The target is Chromobox homolog 1 from Paramuricea clavata.

Target sequence: MNPANGQEVDQVSGFERGLEAEKILGATEVDNEIHFLVKWKGSDDADLVLAKECNTKCPQTVIKFYEDRVTWIQKNEDDGDKDEE

Starting nanobody sequence: EVQLVESGGGLVQPGGSLRLSCTASGMISNILSMGWYRQAPGNQRELAATIYIMDVEEYADSVKGRFTISRDKNTVYLQMNSLKPEDTAVYYCHLRLPVGENRHRIYWGQGTQVTVSS

Predicted structure:
Amino acid sequence: MNPANGQEVDQVSGFERGLEAEKILGATEVDNEIHFLVKWKGSDDADLVLAKECNTKCPQTVIKFYEDRVTWIQKNEDDGDKDEE
Amino acid sequence: EVQLVESGGGLVQPGGSLRLSCTASGMISNILSMGWYRQAPGNQRELAATIYIMDVEEYADSVKGRFTISRDKNTVYLQMNSLKPEDTAVYYCHLRLPVGENRHRIYWGQGTQVTVSS
């Protein structure tokens, strides 16, 4: 076996494996769609999962992710909270 | 075809250091994560360290503070300091690529032996 043909295995994400999200480690944009890096309970790995799917399947985890990253922006006198994007 | 080329293993005394490297080549566009799993005789393969697309680092509790993972393009490095006999294992390079919606392709290296012995 040469290194070019190292064992390759296709794996589905943790939701399809029946795993529960533990936390979201970060967010990125892929093909103009937000994706979350989701860490799974009881697993050593994380997967990149569509935000739309996370919003449906682990909404509290998504809310916590945004809550932990809220920043307060001062604007003149009309200082309102900006919604997270 | 994706290729993983590993190097840096060997025999070292307790307290010593080794640096592993793994280079991924071939048709690679987006790397979800690169890292190292290890397997001692009689044990299951376990995570040692991985680095994800957003530079998020994950370490097994047993190596935190002693191992440092880093990535430069398609090459991942594992600096292993303060090595203990318990770190003796075959270390396998691990590469994950997204290949579709919620699907990942996993590539494994051939493994490199790390032996920590007096």

All structures and binding effects described here are computed, and experiments might show something different.

## Mutant 1: Y52→L, R96→K

The binder's Y52, in CDR2, lies against target L37 and A46 and hydrogen-bonds to the A46 backbone. Its R96, in CDR3, bonds to that same backbone and forms a salt bridge with target D47. The mutant ranks lower than the starting design, which remains the baseline. The model cannot place it reliably. Leucine has no hydroxyl and lysine offers fewer hydrogen-bond donors than arginine, so either may loosen the hold on the target backbone.

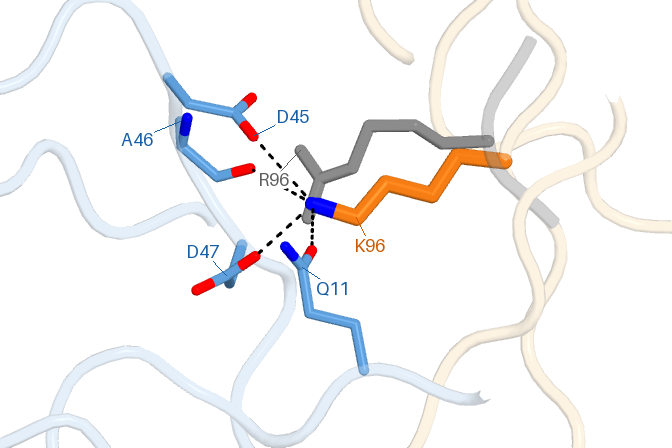
R96→K, with the old side chain in gray, the new one in orange, and target Q11, D45, A46 and D47 in blue. Here and below, any dashes link polar atoms that lie close in one sampled model; the text counts only contacts that most of the models share.

## Mutant 2: M54→L, N102→Y, H104→T, I106→A

Binder M54 covers target G26, A27, T28 and L37. In CDR3, N102, H104 and I106 pair backbone to backbone with target S13, Q11 and V9. Predicted affinity falls. The nanobody docks differently: Y102 and T104 pair with target L48 and A46, while L54 finds no lasting partner. Side chains apparently help decide which target strand the loop joins.

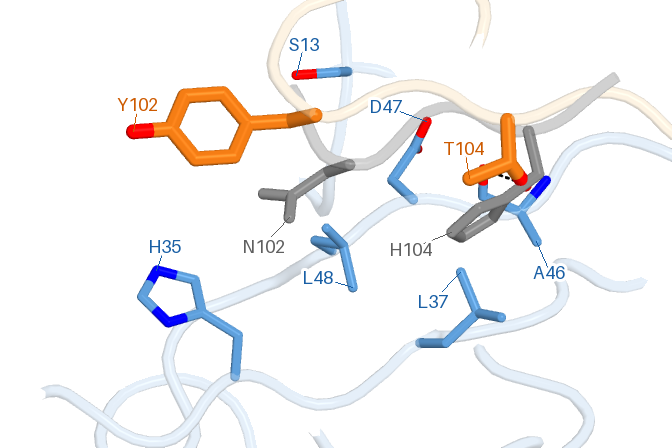
H104→T and N102→Y near target H35, L37, A46 and L48, with the old binder overlaid on the new pose.

## Mutant 3: R103→Q, I106→L

Binder R103 only grazes target D10, Q11 and V12, whereas I106 pairs with target V9 and leans on Q11. This mutant is less likely to bind, by the model, and has no dependable docked structure. Beta-branched isoleucine favors an extended strand more than leucine does, though losing a positive charge near an acidic target could also matter.

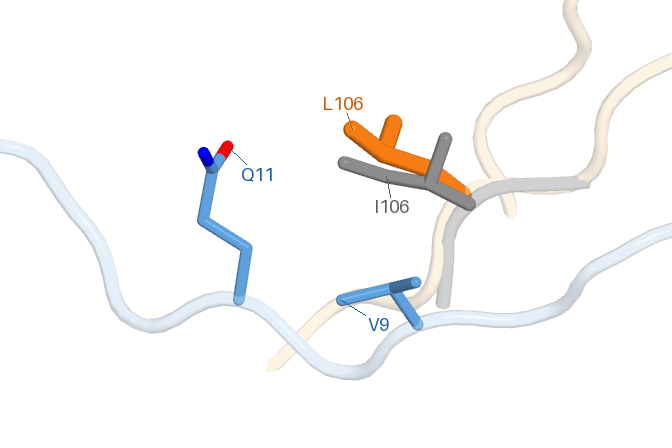
I106→L beside target V9 and Q11, overlaid on the baseline pose.

## Mutant 4: L32→F, R96→D, R103→F, I106→D

L32, in the binder's CDR1, touches target L48. R96 bridges to target D47, and R103 and I106 lie along the target's V9–V12 stretch. The mutant comes out far behind in the prediction, with no clear binding mode. Removing two arginines and adding two aspartates probably makes CDR3 too negative for this acidic surface.

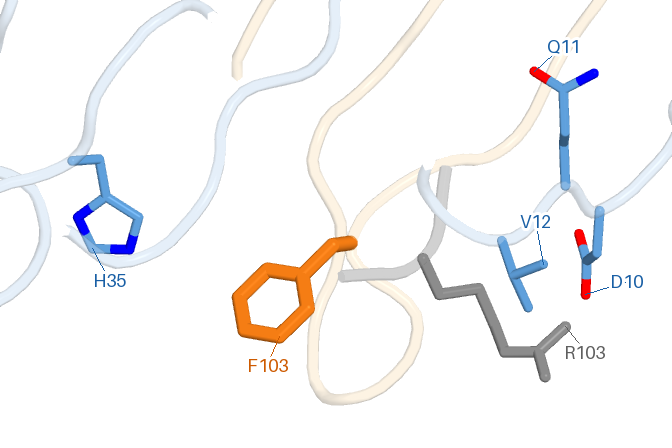
R103→F near target D10, Q11, V12 and H35, overlaid on the baseline pose.

## Mutant 5: Y52→W, R105→K

Binder Y52 sits on target L37 and A46, while R105 runs along target E8 and forms a salt bridge with D10. The mutant is expected to be a much weaker binder, and its position is unresolved. Both substitutions keep the chemical class, which suggests that exact shape or hydrogen-bond geometry matters at one or both sites.

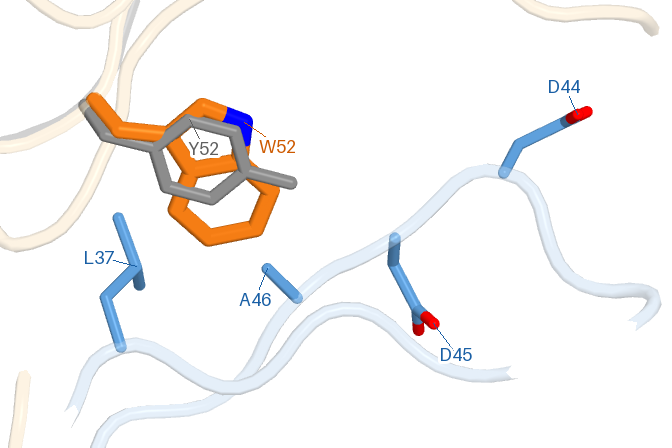
Y52→W near target L37, D44, D45 and A46, overlaid on the baseline pose.

## Mutant 6: L32→D, M54→Y, R103→F, R105→F

Binder L32 and M54 make nonpolar contact with target L48 and the G26–T28 patch, respectively. Both arginines lie near target D10, with R105 making the salt bridge. Predicted affinity falls sharply, and no trustworthy complex emerges. Lost charge complementarity is a plausible cause, as is a rigid ring replacing flexible methionine.

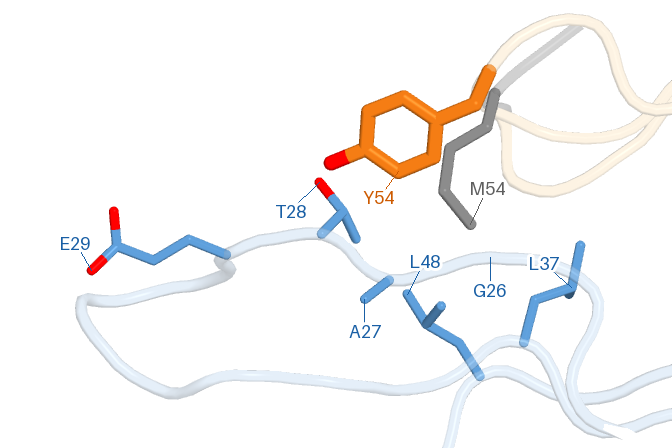
M54→Y near target G26, A27, T28 and L37, overlaid on the baseline pose.

## Mutant 7: E58→D, H104→L

Binder E58 makes only glancing contact with target L25 and K39. H104 pairs with the backbone of target Q11 and hydrogen-bonds to D47. The mutant ranks higher and becomes the baseline, carrying both substitutions forward. D58 forms a salt bridge with target K39, and L104 keeps the backbone pairing while trading the D47 bond for contact with target S13. The shorter acid may meet the lysine better, but either substitution could supply the gain.

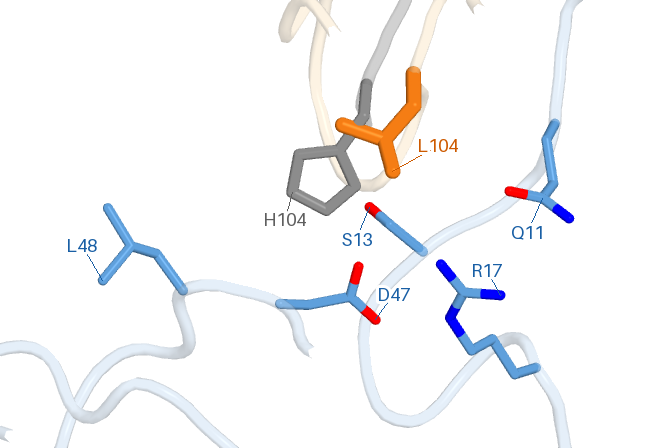
H104→L among target Q11, S13, R17 and D47.

## Mutant 8: V56→A, I106→N

Binder V56 rests against target L25 and L37, and I106 pairs with target V9. The mutant comes out behind the baseline in the prediction. A56 scarcely reaches L25, and N106 pairs with target Q7 instead. The likely costs are an underfilled hydrophobic patch and disturbed strand pairing.

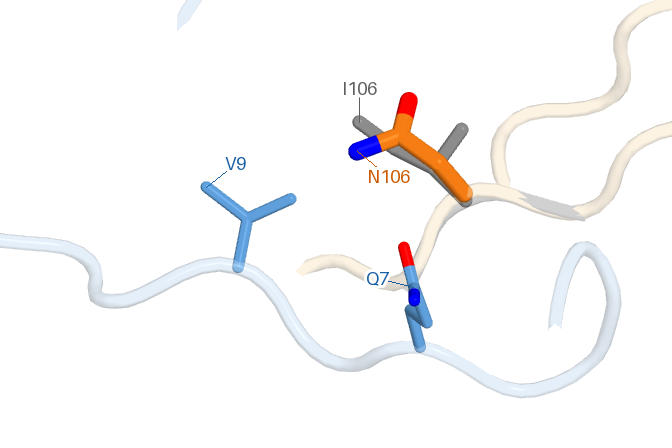
I106→N beside target Q7 and V9, with the old binder overlaid on the new pose.

## Mutant 9: R96→L, N102→H

In the baseline, R96 engages target D45, A46 and D47, while N102 bonds to target S13 and touches E16. Predicted affinity is about the same, and the baseline stays. The nanobody shifts: L96 has no stable contact and Y52 loses target A46, but H102 bonds to target Q11, D47 and L48, and CDR1 reaches target T28 and L37. These gains may offset the losses, so a level result need not mean that the arginine contributes nothing.

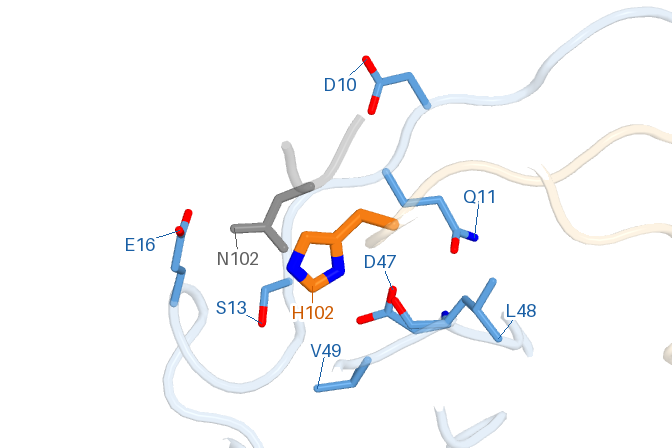
N102→H among target Q11, S13, E16, D47 and L48.

## Mutant 10: M54→W, Y107→N

Binder M54 spans target G26–T28 and L37, and Y107 both lies against and hydrogen-bonds to target E8. By the model, this mutant is far less likely to bind, and its docking is uncertain. Tryptophan may be too bulky for the methionine's site, although the loss of the tyrosine ring is not tested separately.

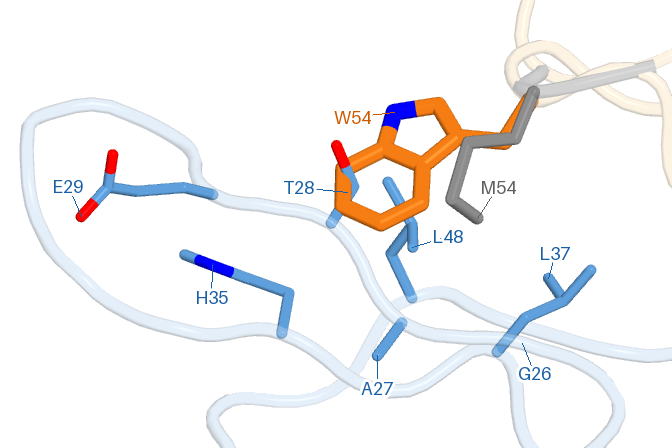
M54→W near target G26, A27, T28 and L37, overlaid on the baseline pose.

## Mutant 11: D58→L, Y107→N

Binder D58 holds the salt bridge to target K39, and Y107 contacts target E8. Predicted affinity rises, and both substitutions enter the baseline. L58 lies against K39, presumably along its hydrocarbon stem, and N107 retains a hydrogen bond to E8. In the binder's framework, Y37 gains a bond to target D44 and W108 a backbone pairing with target G6. The salt bridge thus seems dispensable. Because Y107→N is accommodated here, M54→W becomes the likelier cause of mutant 10's decline.

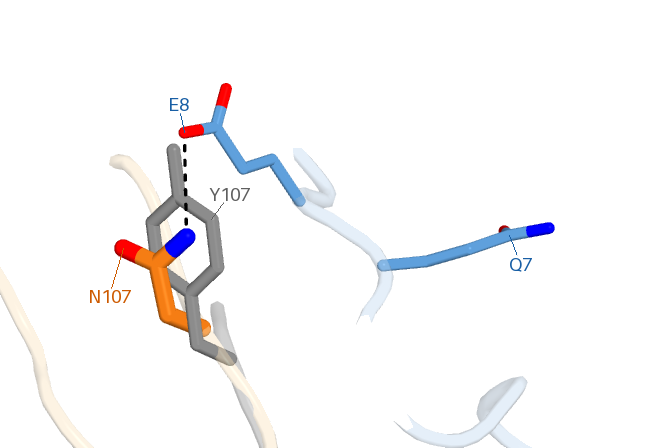
Y107→N beside target Q7 and E8.

## Mutant 12: Y52→F, I53→S, M54→Q, V56→S

These CDR2 residues together cover target L25–T28, L37, A46 and L48, with I53 supplying the L48 contact. The mutant ranks far lower, and the model settles on no reliable arrangement. Polar replacements probably suit this leucine-rich face poorly, and phenylalanine lacks the hydroxyl with which tyrosine can bond to target A46.

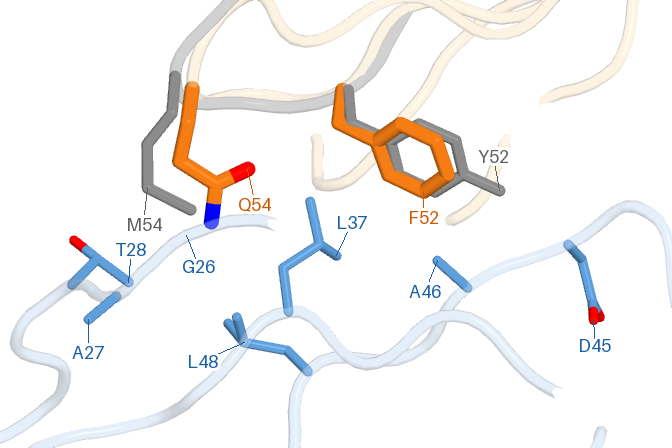
M54→Q and Y52→F near target G26–T28, L37 and A46, overlaid on the baseline pose.

## Mutant 13: L104→H, N107→Y

Both substitutions restore starting residues. Binder L104 pairs with the backbone of target Q11, and N107 bonds to target E8. The result is expected to be a weaker binder than the baseline. H104 regains its bond to target D47 and Y107 its broader contact with E8, while binder Y37 loses target D44. That loss may contribute, but with contacts also gained, the structure does not clearly explain the decline.

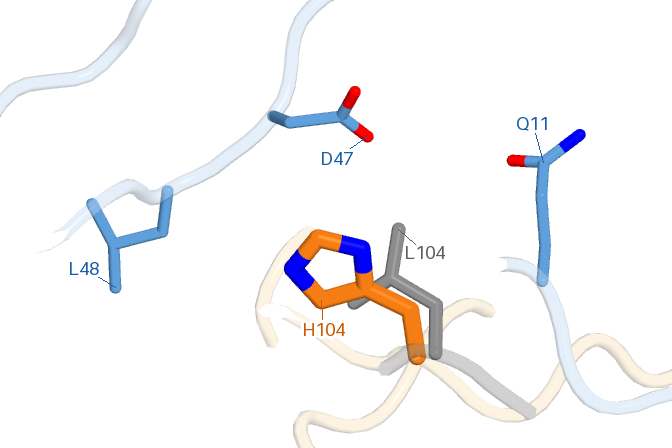
L104→H beside target Q11, D47 and L48.

## Mutant 14: Y52→R, L58→F, R103→Q, R105→Y

Binder Y52 contacts target L37 and A46, L58 meets target K39, and R103 touches target V12. R105 forms salt bridges with target E8 and D10. Predicted affinity drops steeply, leaving no credible view of the new contacts. A charge on the hydrophobic face and the removal of those salt bridges are both plausible penalties.

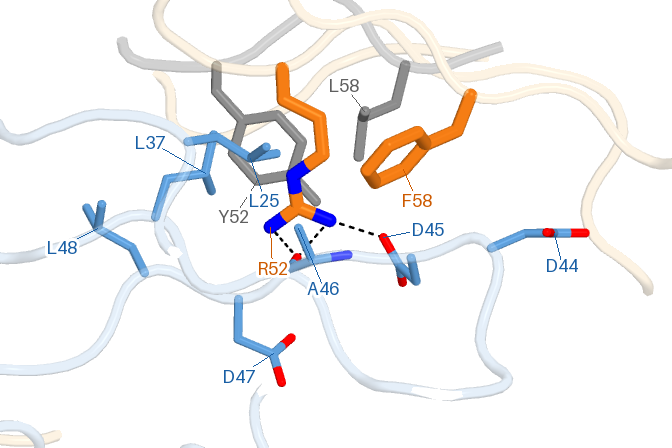
Y52→R and L58→F near target L25, L37 and A46.

## Mutant 15: L58→P, L104→I

Binder L58 lies along target K39, and L104 pairs with target Q11. The mutant finishes far behind in the prediction and cannot be placed with any certainty. Proline lacks a backbone NH and may distort the strand leading out of CDR2, though a contribution from isoleucine cannot be excluded.

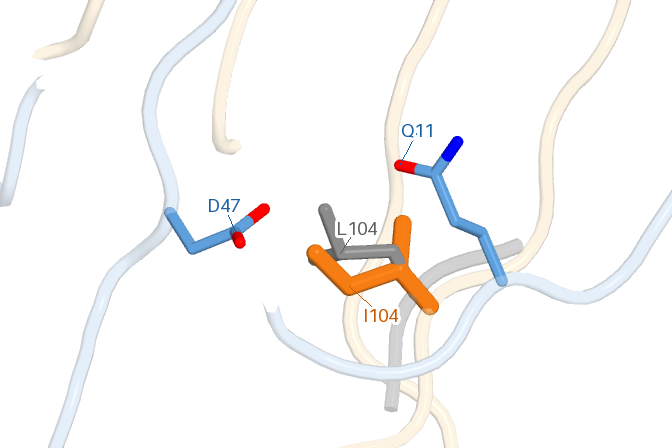
L104→I beside target Q11 and D47, overlaid on the baseline pose.

## Mutant 16: M54→N, R105→Y

Binder M54 covers target G26–T28 and L37, while R105 pairs its charge with target E8 and D10. The model makes this mutant much less likely to bind. N54 merely skims the patch, and Y105 rests on target G6 and E8 without salt bridges. The nanobody shifts, and I106 loses its backbone pairing with target V9. Binder R103 picks up a salt bridge to E8, apparently too little to compensate.

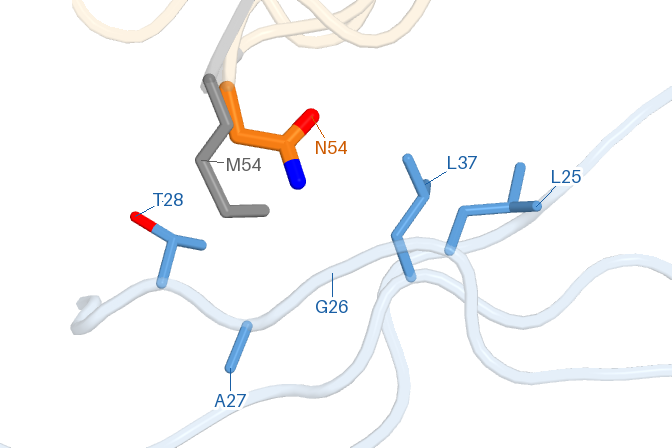
M54→N near target L25, G26, A27, T28 and L37.

## Mutant 17: M54→R, V56→I, R103→K, N107→I

Binder M54 and V56 share the target's L25–T28 and L37 surface, R103 touches target V12, and N107 bonds to target E8. This combination ranks lower. I56 keeps both leucine contacts and K103 reaches target D10, but R54 only brushes the patch and I107 loses the E8 bond. The losses at 54 and 107 are the likeliest explanation.

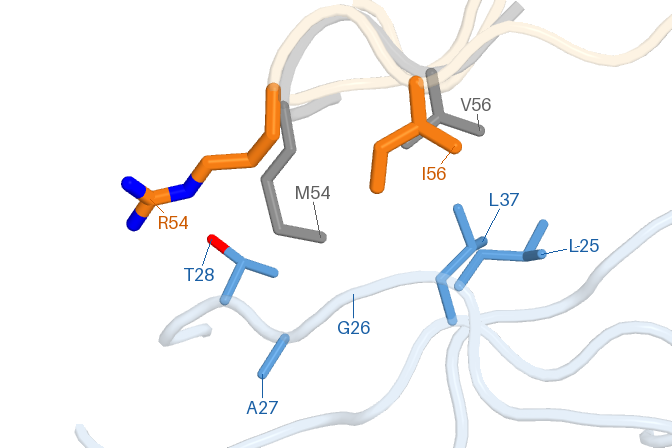
M54→R and V56→I near target L25, A27, T28 and L37.

## Mutant 18: P98→I, V99→I, L104→D, N107→Y

Binder P98 and V99 have no persistent target contact. L104 pairs with target Q11, and N107 bonds to target E8. The mutant comes out ahead in the prediction, and all four substitutions pass into the baseline. I98 now meets target L48 as binder L32 loses it, and I99 lightly touches target D10. Y107 lies against E8 again, and binder Y37 loses its bond to target D44.

D104 keeps the backbone pairing but sits near target D47, where like charges should repel. The new hydrophobic contact, or a loop freed from proline's constraint, may outweigh this, although no substitution can be credited alone.

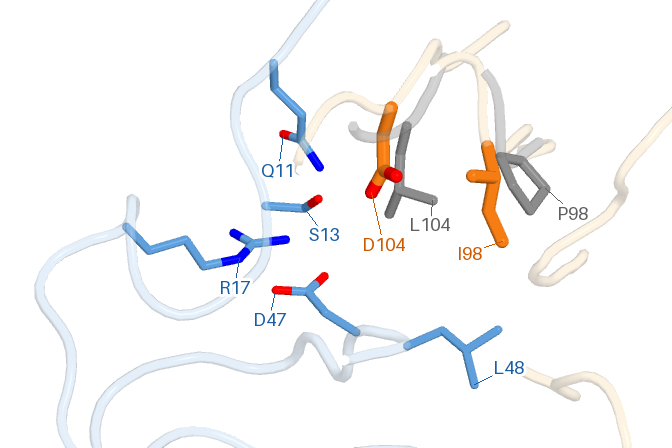
L104→D and P98→I among target Q11, R17, D47 and L48.

## Mutant 19: Y52→I, R96→A

Binder Y52 and R96 both hydrogen-bond to the backbone of target A46. R96 also bridges to target D47, while lying near the like-charged target R17. A far weaker binder is predicted, with no well-defined complex. Neither new side chain can form hydrogen bonds, which probably removes the same anchor disturbed in mutant 1.

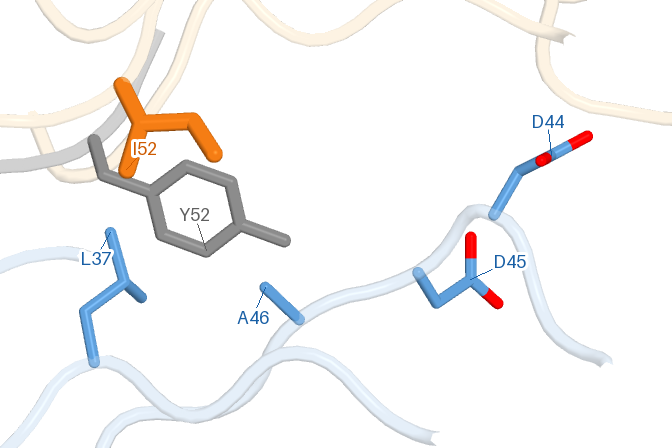
Y52→I near target L37, D44, D45 and A46.

## What the predictions favor

Mutant 18 is the best design overall and ranks far higher than the starting nanobody. Its net substitutions are E58→L, P98→I, V99→I and H104→D.

Final sequence: EVQLVESGGGLVQPGGSLRLSCTASGMISNILSMGWYRQAPGNQRELAATIYIMDVELYADSVKGRFTISRDKNTVYLQMNSLKPEDTAVYYCHLRLIIGENRDRIYWGQGTQVTVSS

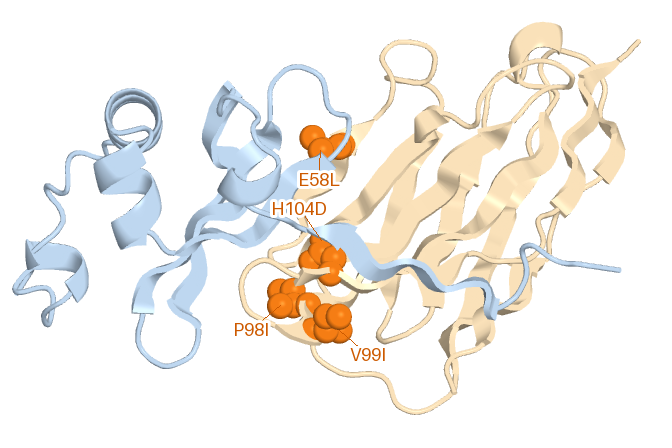
The final complex, with the target in pale blue, the binder in pale orange and side chains that differ from the start as orange spheres.

The predictions favor a binder that covers the target's hydrophobic face with side chains of fitting shape: flexible M54 over target G26–T28 and L37, V56 and L58 toward target L25, and I53 and I98 against target L48. Beside this face they favor tyrosine at binder position 52 and arginine at 96, which bond to the backbone of target A46, with the arginine also pairing with D47. Every mutant altering 52 or 54 ranks lower, though always with other substitutions present. Replacing R96 breaks even only in a shifted pose.

They also favor an extended CDR3 along the target's G6–S13 segment, held by backbone bonds from binder positions 102, 104 and 106 and framework W108. Strand-forming isoleucine suits 106, and arginine suits 105, facing target E8 and D10. There is more latitude elsewhere, since improved designs carry leucine or aspartate at both 58 and 104, and asparagine or tyrosine at 107.

The changes to avoid, by these predictions, are making the CDR2 patch at 52–56 smaller or more polar, putting bulky rings at 54, stripping the arginines from CDR3, and probably placing proline at 58.